Client: The target is cyclic pyranopterin monophosphate synthase: MPPRLTHLDDHGACRMVDVGGKEPTARRAVATAVVRMASETLGLIRSGDAAKGDVLSAARLAGVMAAKKTADLIPLCHPLGLDAVQVDFHFQEPDALTIEACASVHARTGVEMEAMTAAAISALTVYDMVKAVDRGVVIEHVRLEAKSGGRSGDWRRDHAD

The starting minibinder is: SRQEQNERIYYYIYRKLAKTDVGDPEEKQELVEDVERLSRENAGNAVLRRKLAEMIDGIRDLQ

Consultant: All structures and outcomes here are computed predictions, and none has been measured.

Client: What happens in the first trial, with the binder's alanine 18 to leucine and leucine 62 to alanine?

Consultant: Predicted affinity is far lower, and no reliable complex emerges. Ala18, in helix 1, sat against the target's Asp54 and made a backbone hydrogen bond to its Ser57. Leu62, in the tail, lay on the target's Arg60 and Val64. Crowding at one site or lost packing at the other could be responsible.

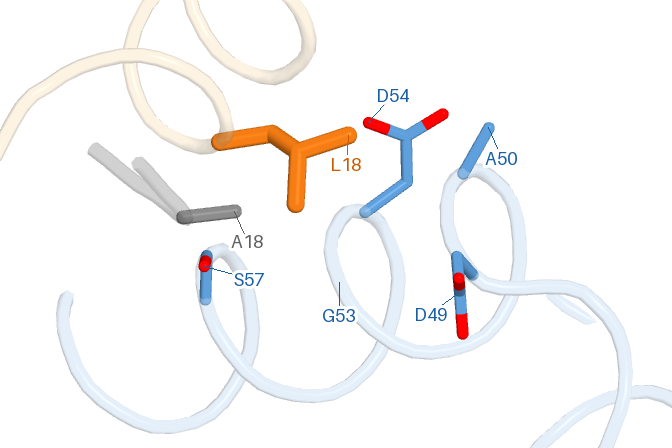
Alanine 18 to leucine near the target's Gly53, Asp54 and Ser57, with the old side chain gray, the new one orange and target residues blue. These views use one predicted model apiece and draw its polar contacts as dashes; some don't hold up in repeat predictions, and the text doesn't count them.

Client: Tyrosine 14 to methionine, in helix 1?

Consultant: Predicted affinity is about the same. Methionine keeps the contact with the target's Ala58 and adds its Leu61, while the binder's Tyr11 leaves the target's Lys52 and Ala18 loses its hydrogen bond. The starting sequence remains the working design.

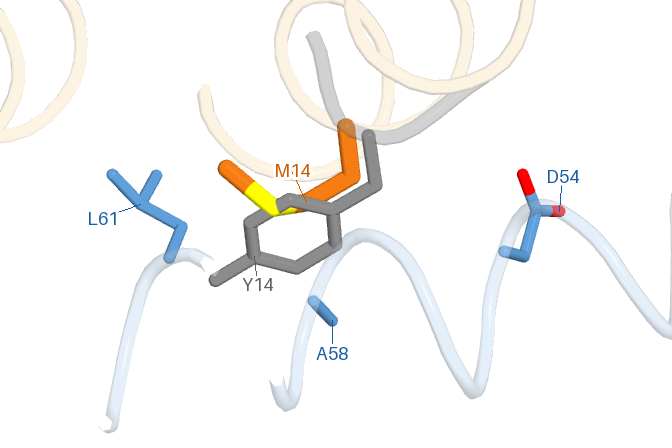
Tyrosine 14 to methionine beside the target's Ala58 and Leu61.

Client: Leucine 62 to methionine?

Consultant: This is expected to help, so Met62 enters the working design. The longer, flexible chain still covers the target's Arg60 and Val64 and also reaches its Leu61, though the binder's Ile59 eases off that residue. Backbone hydrogen bonds appear from the binder's Asp61 and Gln63 to the target's Val85, and from Tyr14 to its Ser57, suggesting a better seated binder.

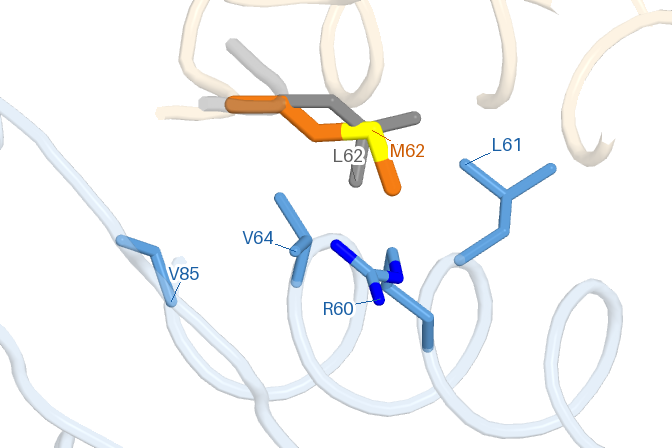
Leucine 62 to methionine among the target's Arg60, Leu61, Val64 and Val85.

Client: Glutamate 54 to aspartate, in helix 3?

Consultant: No real change is predicted, and Glu54 stays. The shorter acid gives up packing against the target's Lys69 but keeps the salt bridge, which may be what matters.

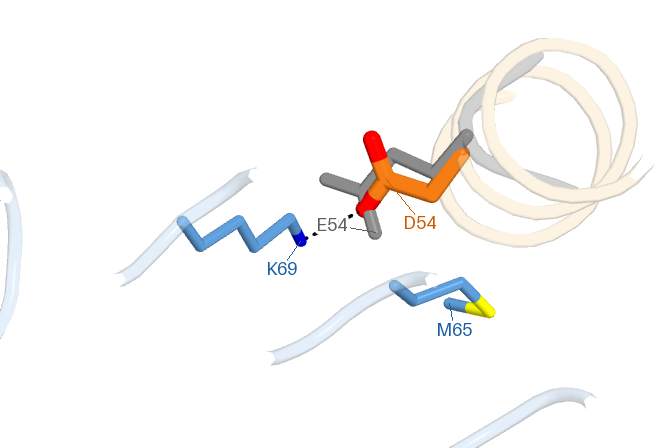
Glutamate 54 to aspartate near the target's Met65 and Lys69.

Client: Arginine 15 to proline with methionine 55 to phenylalanine?

Consultant: The pair is predicted to bind worse. Arg15 only grazed the target's Gly53, and proline rests on its Asp54. Phe55, like methionine, covers the target's Leu61 and Met65, but the binder's Asp57 loses its packing and salt bridge with the target's Lys68. Proline may strain helix 1, though either mutation could be the cause.

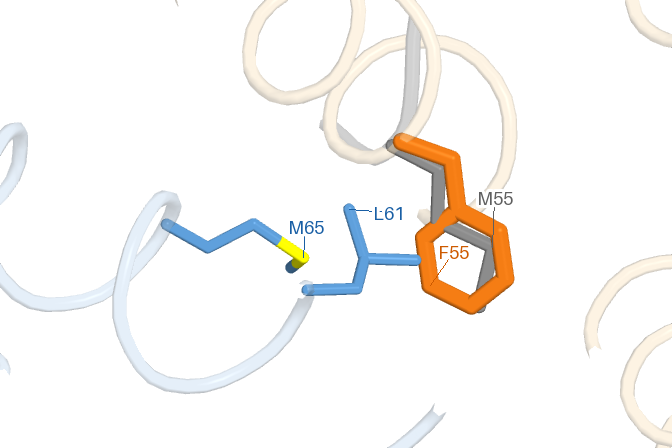
Methionine 55 to phenylalanine against the target's Leu61 and Met65.

Client: Alanine 18 to isoleucine?

Consultant: Predicted affinity is far lower, with no dependable binding arrangement. Alanine lightly brushes the target's Asp54 and Ser57, probably leaving no room for a bulky side chain.

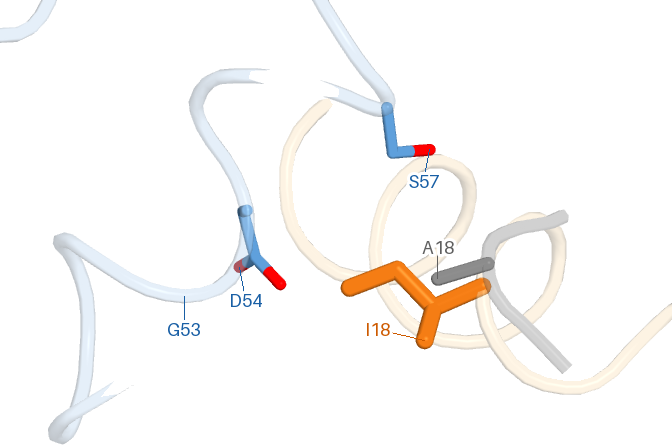
Alanine 18 to isoleucine by the target's Gly53, Asp54 and Ser57.

Client: Arginine 15 to tyrosine?

Consultant: Predicted binding is essentially unchanged, so Arg15 remains. Arginine hardly met the target's Gly53 and tyrosine finds no lasting partner, suggesting that neither contributes much.

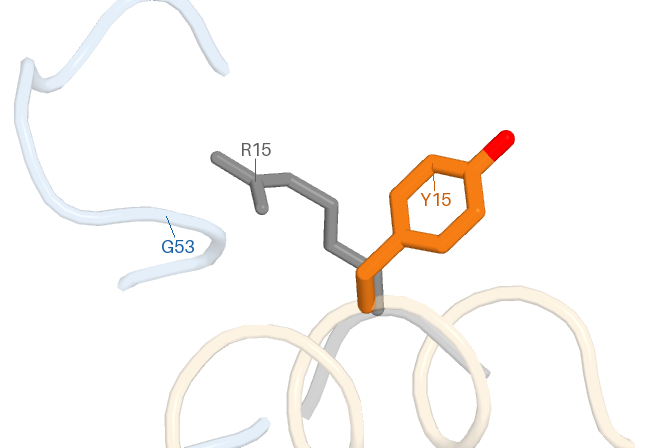
Arginine 15 to tyrosine near the target's Gly53.

Client: Leucine 17 to arginine with alanine 18 to leucine?

Consultant: These are expected to hurt badly, and the binder's placement becomes uncertain. Arginine puts a charge where Leu17 lay on the target's nonpolar Leu61, but bulk at 18 might be enough to explain the loss.

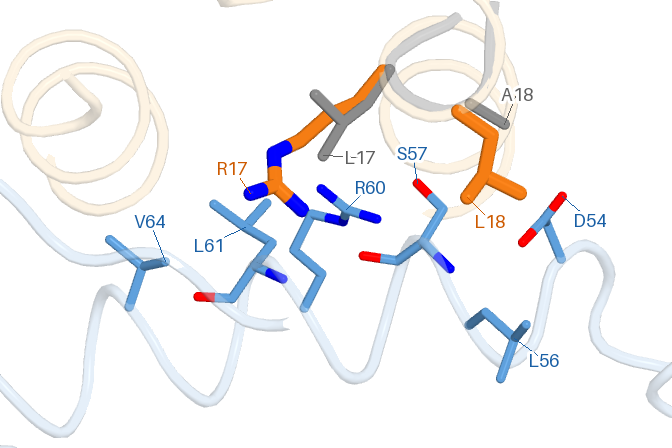
Leucine 17 to arginine and alanine 18 to leucine, laid onto the earlier design's pose near the target's Asp54, Ser57 and Leu61.

Client: Methionine 62 to isoleucine?

Consultant: Predicted affinity is lower. Of the target's Arg60, Leu61 and Val64, isoleucine holds only Val64, and the binder's Asp57 parts from the target's Lys68. A short chain branched near the backbone apparently cannot span this patch.

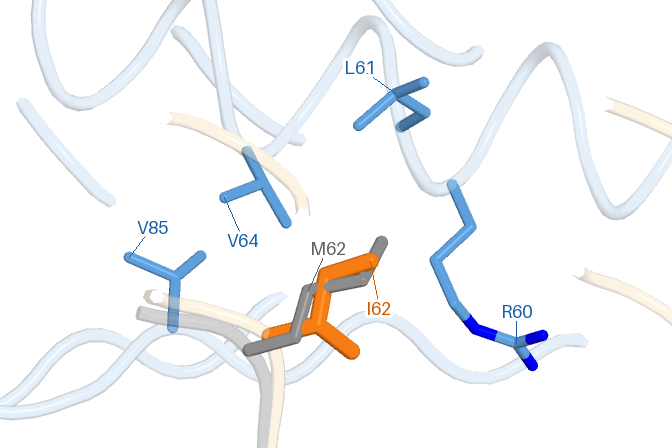
Methionine 62 to isoleucine beside the target's Arg60, Leu61 and Val64.

Client: Tyrosine 11 to arginine with glutamate 54 to methionine?

Consultant: Together they are expected to hurt. In helix 1, Tyr11 leaned on the target's Lys52, whereas arginine only skims its Ala51, Asp54 and Met129. Met54 lies against the target's Met65 and Lys69 but cannot form the salt bridge. Either loss may outweigh a new hydrogen bond between the binder's Gln63 and the target's Arg60.

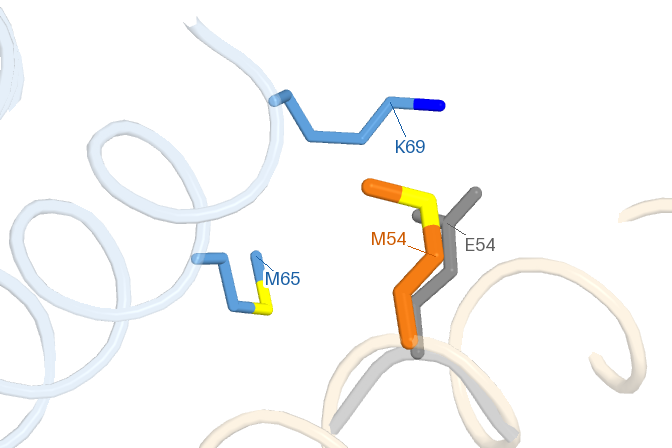
Glutamate 54 to methionine against the target's Met65 and Lys69.

Client: Aspartate 61 to lysine, at the end of helix 3?

Consultant: The variant is predicted to bind worse. A salt bridge with the target's Lys68 becomes a meeting of positive charges. That repulsion probably outweighs a new hydrogen bond to the target's Leu82 backbone and added contacts between helix 1 and the target's Asp54.

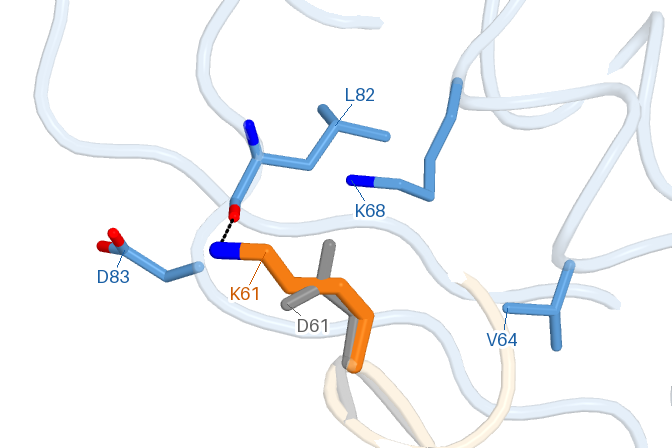
Aspartate 61 to lysine near the target's Lys68 and Leu82.

Client: Tyrosine 14 to isoleucine?

Consultant: Predicted affinity holds level, and Tyr14 is kept. Isoleucine retains the target's Ala58 and Leu61, and trades the backbone hydrogen bond to its Ser57 for packing on its Asp54 and Ser57. The site seems to accept varied hydrophobic shapes.

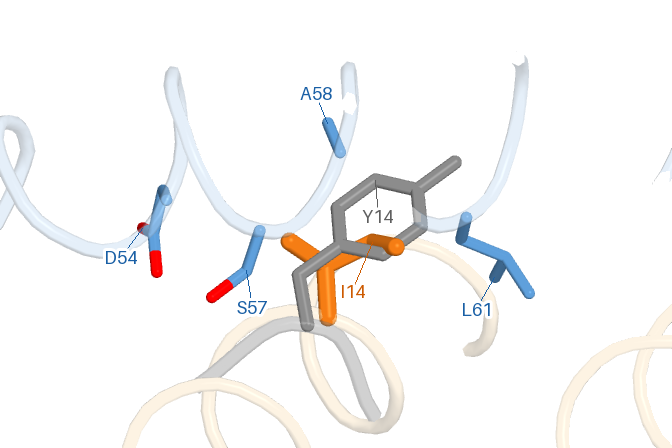
Tyrosine 14 to isoleucine among the target's Asp54, Ser57, Ala58 and Leu61.

Client: Tyrosine 14 to phenylalanine with alanine 18 to glycine?

Consultant: The expected effect is neutral, so neither is adopted. Phe14 keeps the target's Ser57 and Ala58 but slips off its Leu61, and the binder's Asp57 loses the target's Lys68. Gly18 forms a backbone hydrogen bond to the target's Ser57, consistent with a site suited to small residues.

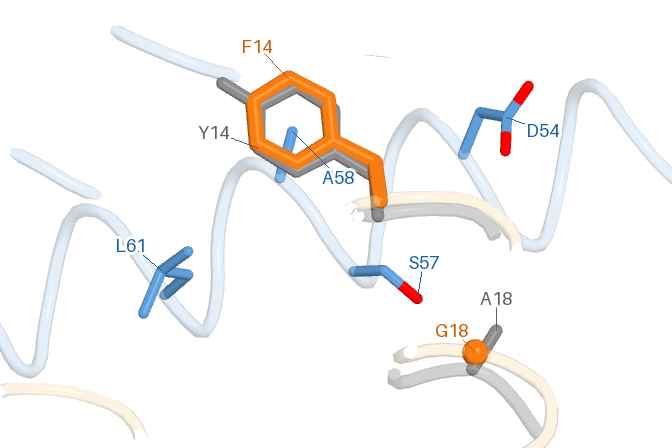
Tyrosine 14 to phenylalanine and alanine 18 to glycine by the target's Asp54, Ser57, Ala58 and Leu61.

Client: Tyrosine 11 to aspartate?

Consultant: Lower affinity is predicted. The ring's contact with the target's Lys52 goes, and the new acid sits near the target's Asp54, which likely repels it. The binder's Met55 also loses the target's Met65.

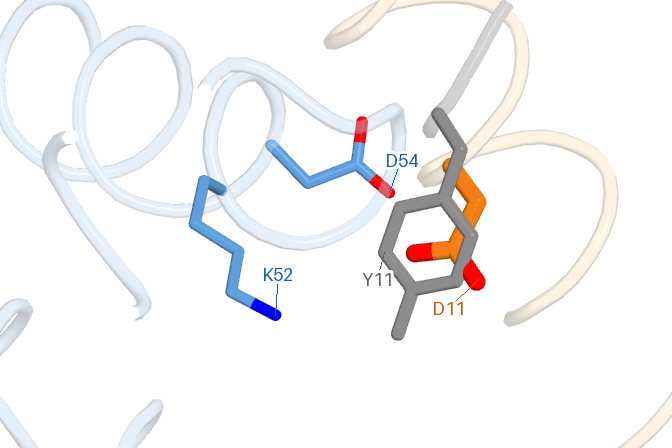
Tyrosine 11 to aspartate near the target's Lys52 and Asp54.

Client: Leucine 17 to isoleucine with glutamate 54 to arginine?

Consultant: This combination is predicted to bind worse. Ile17 keeps the target's Leu61 and adds its Ser57. Arg54 faces the target's Lys69 with a like charge, and the binder's Met55 leaves the target's Met65. The charge reversal is the likelier cause, though it is not tested alone.

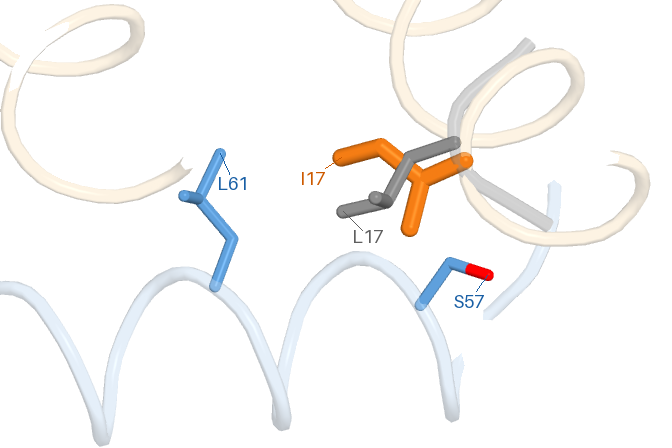
Leucine 17 to isoleucine beside the target's Ser57 and Leu61.

Client: Alanine 18 to leucine with isoleucine 59 to tryptophan?

Consultant: Predicted affinity is much lower, and no trustworthy complex results. Ile59, in helix 3, scarcely reached the target's Leu61. Tryptophan's effect is unclear, since every variant with a large residue at 18 has fared this way.

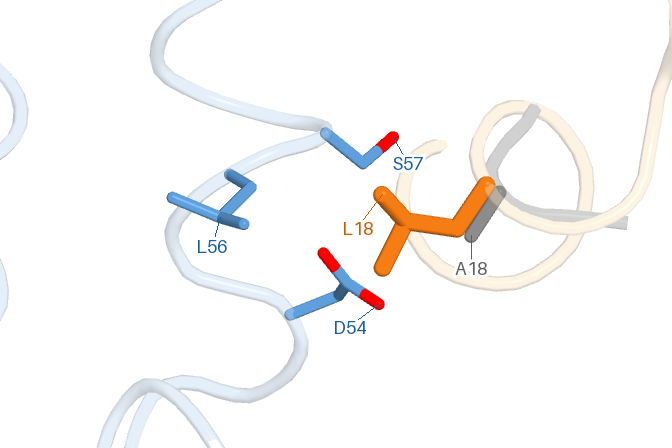
Alanine 18 to leucine, laid onto the earlier design's pose by the target's Asp54, Leu56 and Ser57.

Client: Aspartate 61 to leucine?

Consultant: Predicted affinity is higher, and leucine joins the working design. It packs against the target's Val64, Lys68 and Leu82 and keeps the backbone hydrogen bond to its Val85. The salt bridges from binder positions 57 and 61 to Lys68 disappear, as does Gln63's bond to Val85. Covering this nonpolar surface seems worth more than pairing charges.

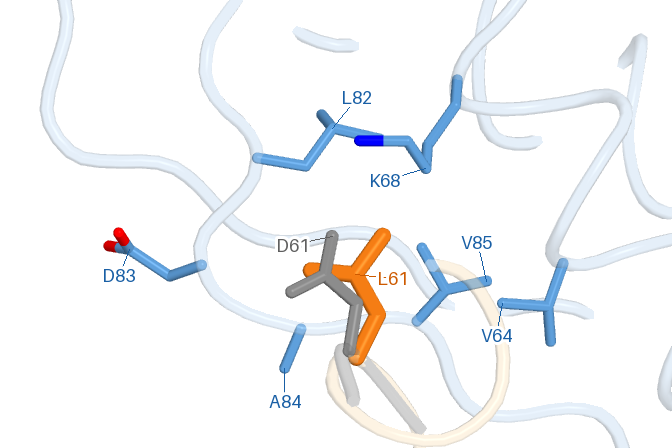
Aspartate 61 to leucine among the target's Val64, Lys68, Leu82 and Val85.

Client: Tyrosine 14 to phenylalanine with valine 22 to threonine?

Consultant: They are expected to help, and both enter the working design. Phe14 preserves tyrosine's contacts with the target's Ser57, Ala58 and Leu61. In the loop after helix 1, Val22 had no stable partner, while threonine, similar in size but bearing a hydroxyl, touches and hydrogen bonds to the target's Arg60. The binder's Tyr11 also settles on the target's Met129. Threonine is a plausible source of the gain, but neither mutation is isolated.

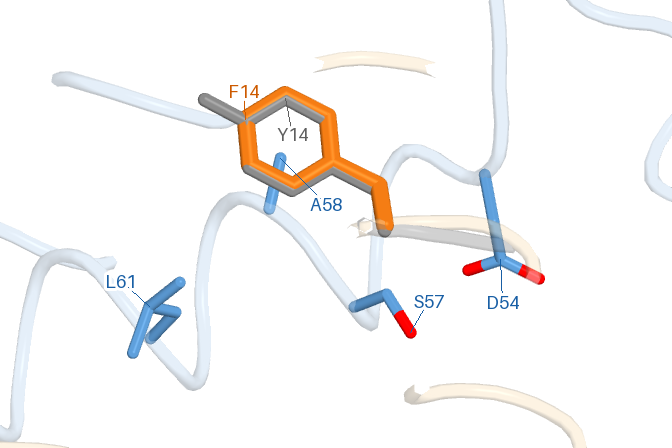
Tyrosine 14 to phenylalanine beside the target's Ser57, Ala58 and Leu61.

Client: Which design is best overall?

Consultant: That one, carrying Phe14, Thr22, Leu61 and Met62. It is predicted to bind far better than the start, with a confidently modelled interface: SRQEQNERIYYYIFRKLAKTDTGDPEEKQELVEDVERLSRENAGNAVLRRKLAEMIDGIRLMQ

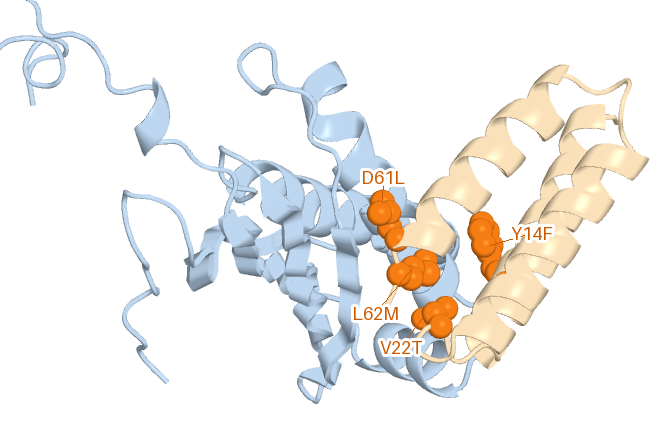
The final complex, with the target pale blue, the binder pale orange and the side chains that differ from the start as orange spheres.

Client: What does this target want from a binder?

Consultant: The predictions favor hydrophobic cover over the target's helical surface at Ala58, Leu61, Val64 and Met65, supplied by binder positions 14, 17, 55, 61 and 62. Position 14 accepts several nonpolar shapes. Position 62 does best with flexible methionine, and 61 with leucine reaching the target's Leu82 while its backbone pairs with the target's Val85. Around that core, they favor an acid at binder position 54 facing the target's Lys69, tyrosine at 11, a small residue at 18 and possibly threonine at 22 for the target's Arg60.

They disfavor bulk at binder position 18 most strongly, and also isoleucine at 62, an acid at 11 near the target's Asp54, and positive charge facing its Lys68 or, probably, its Lys69.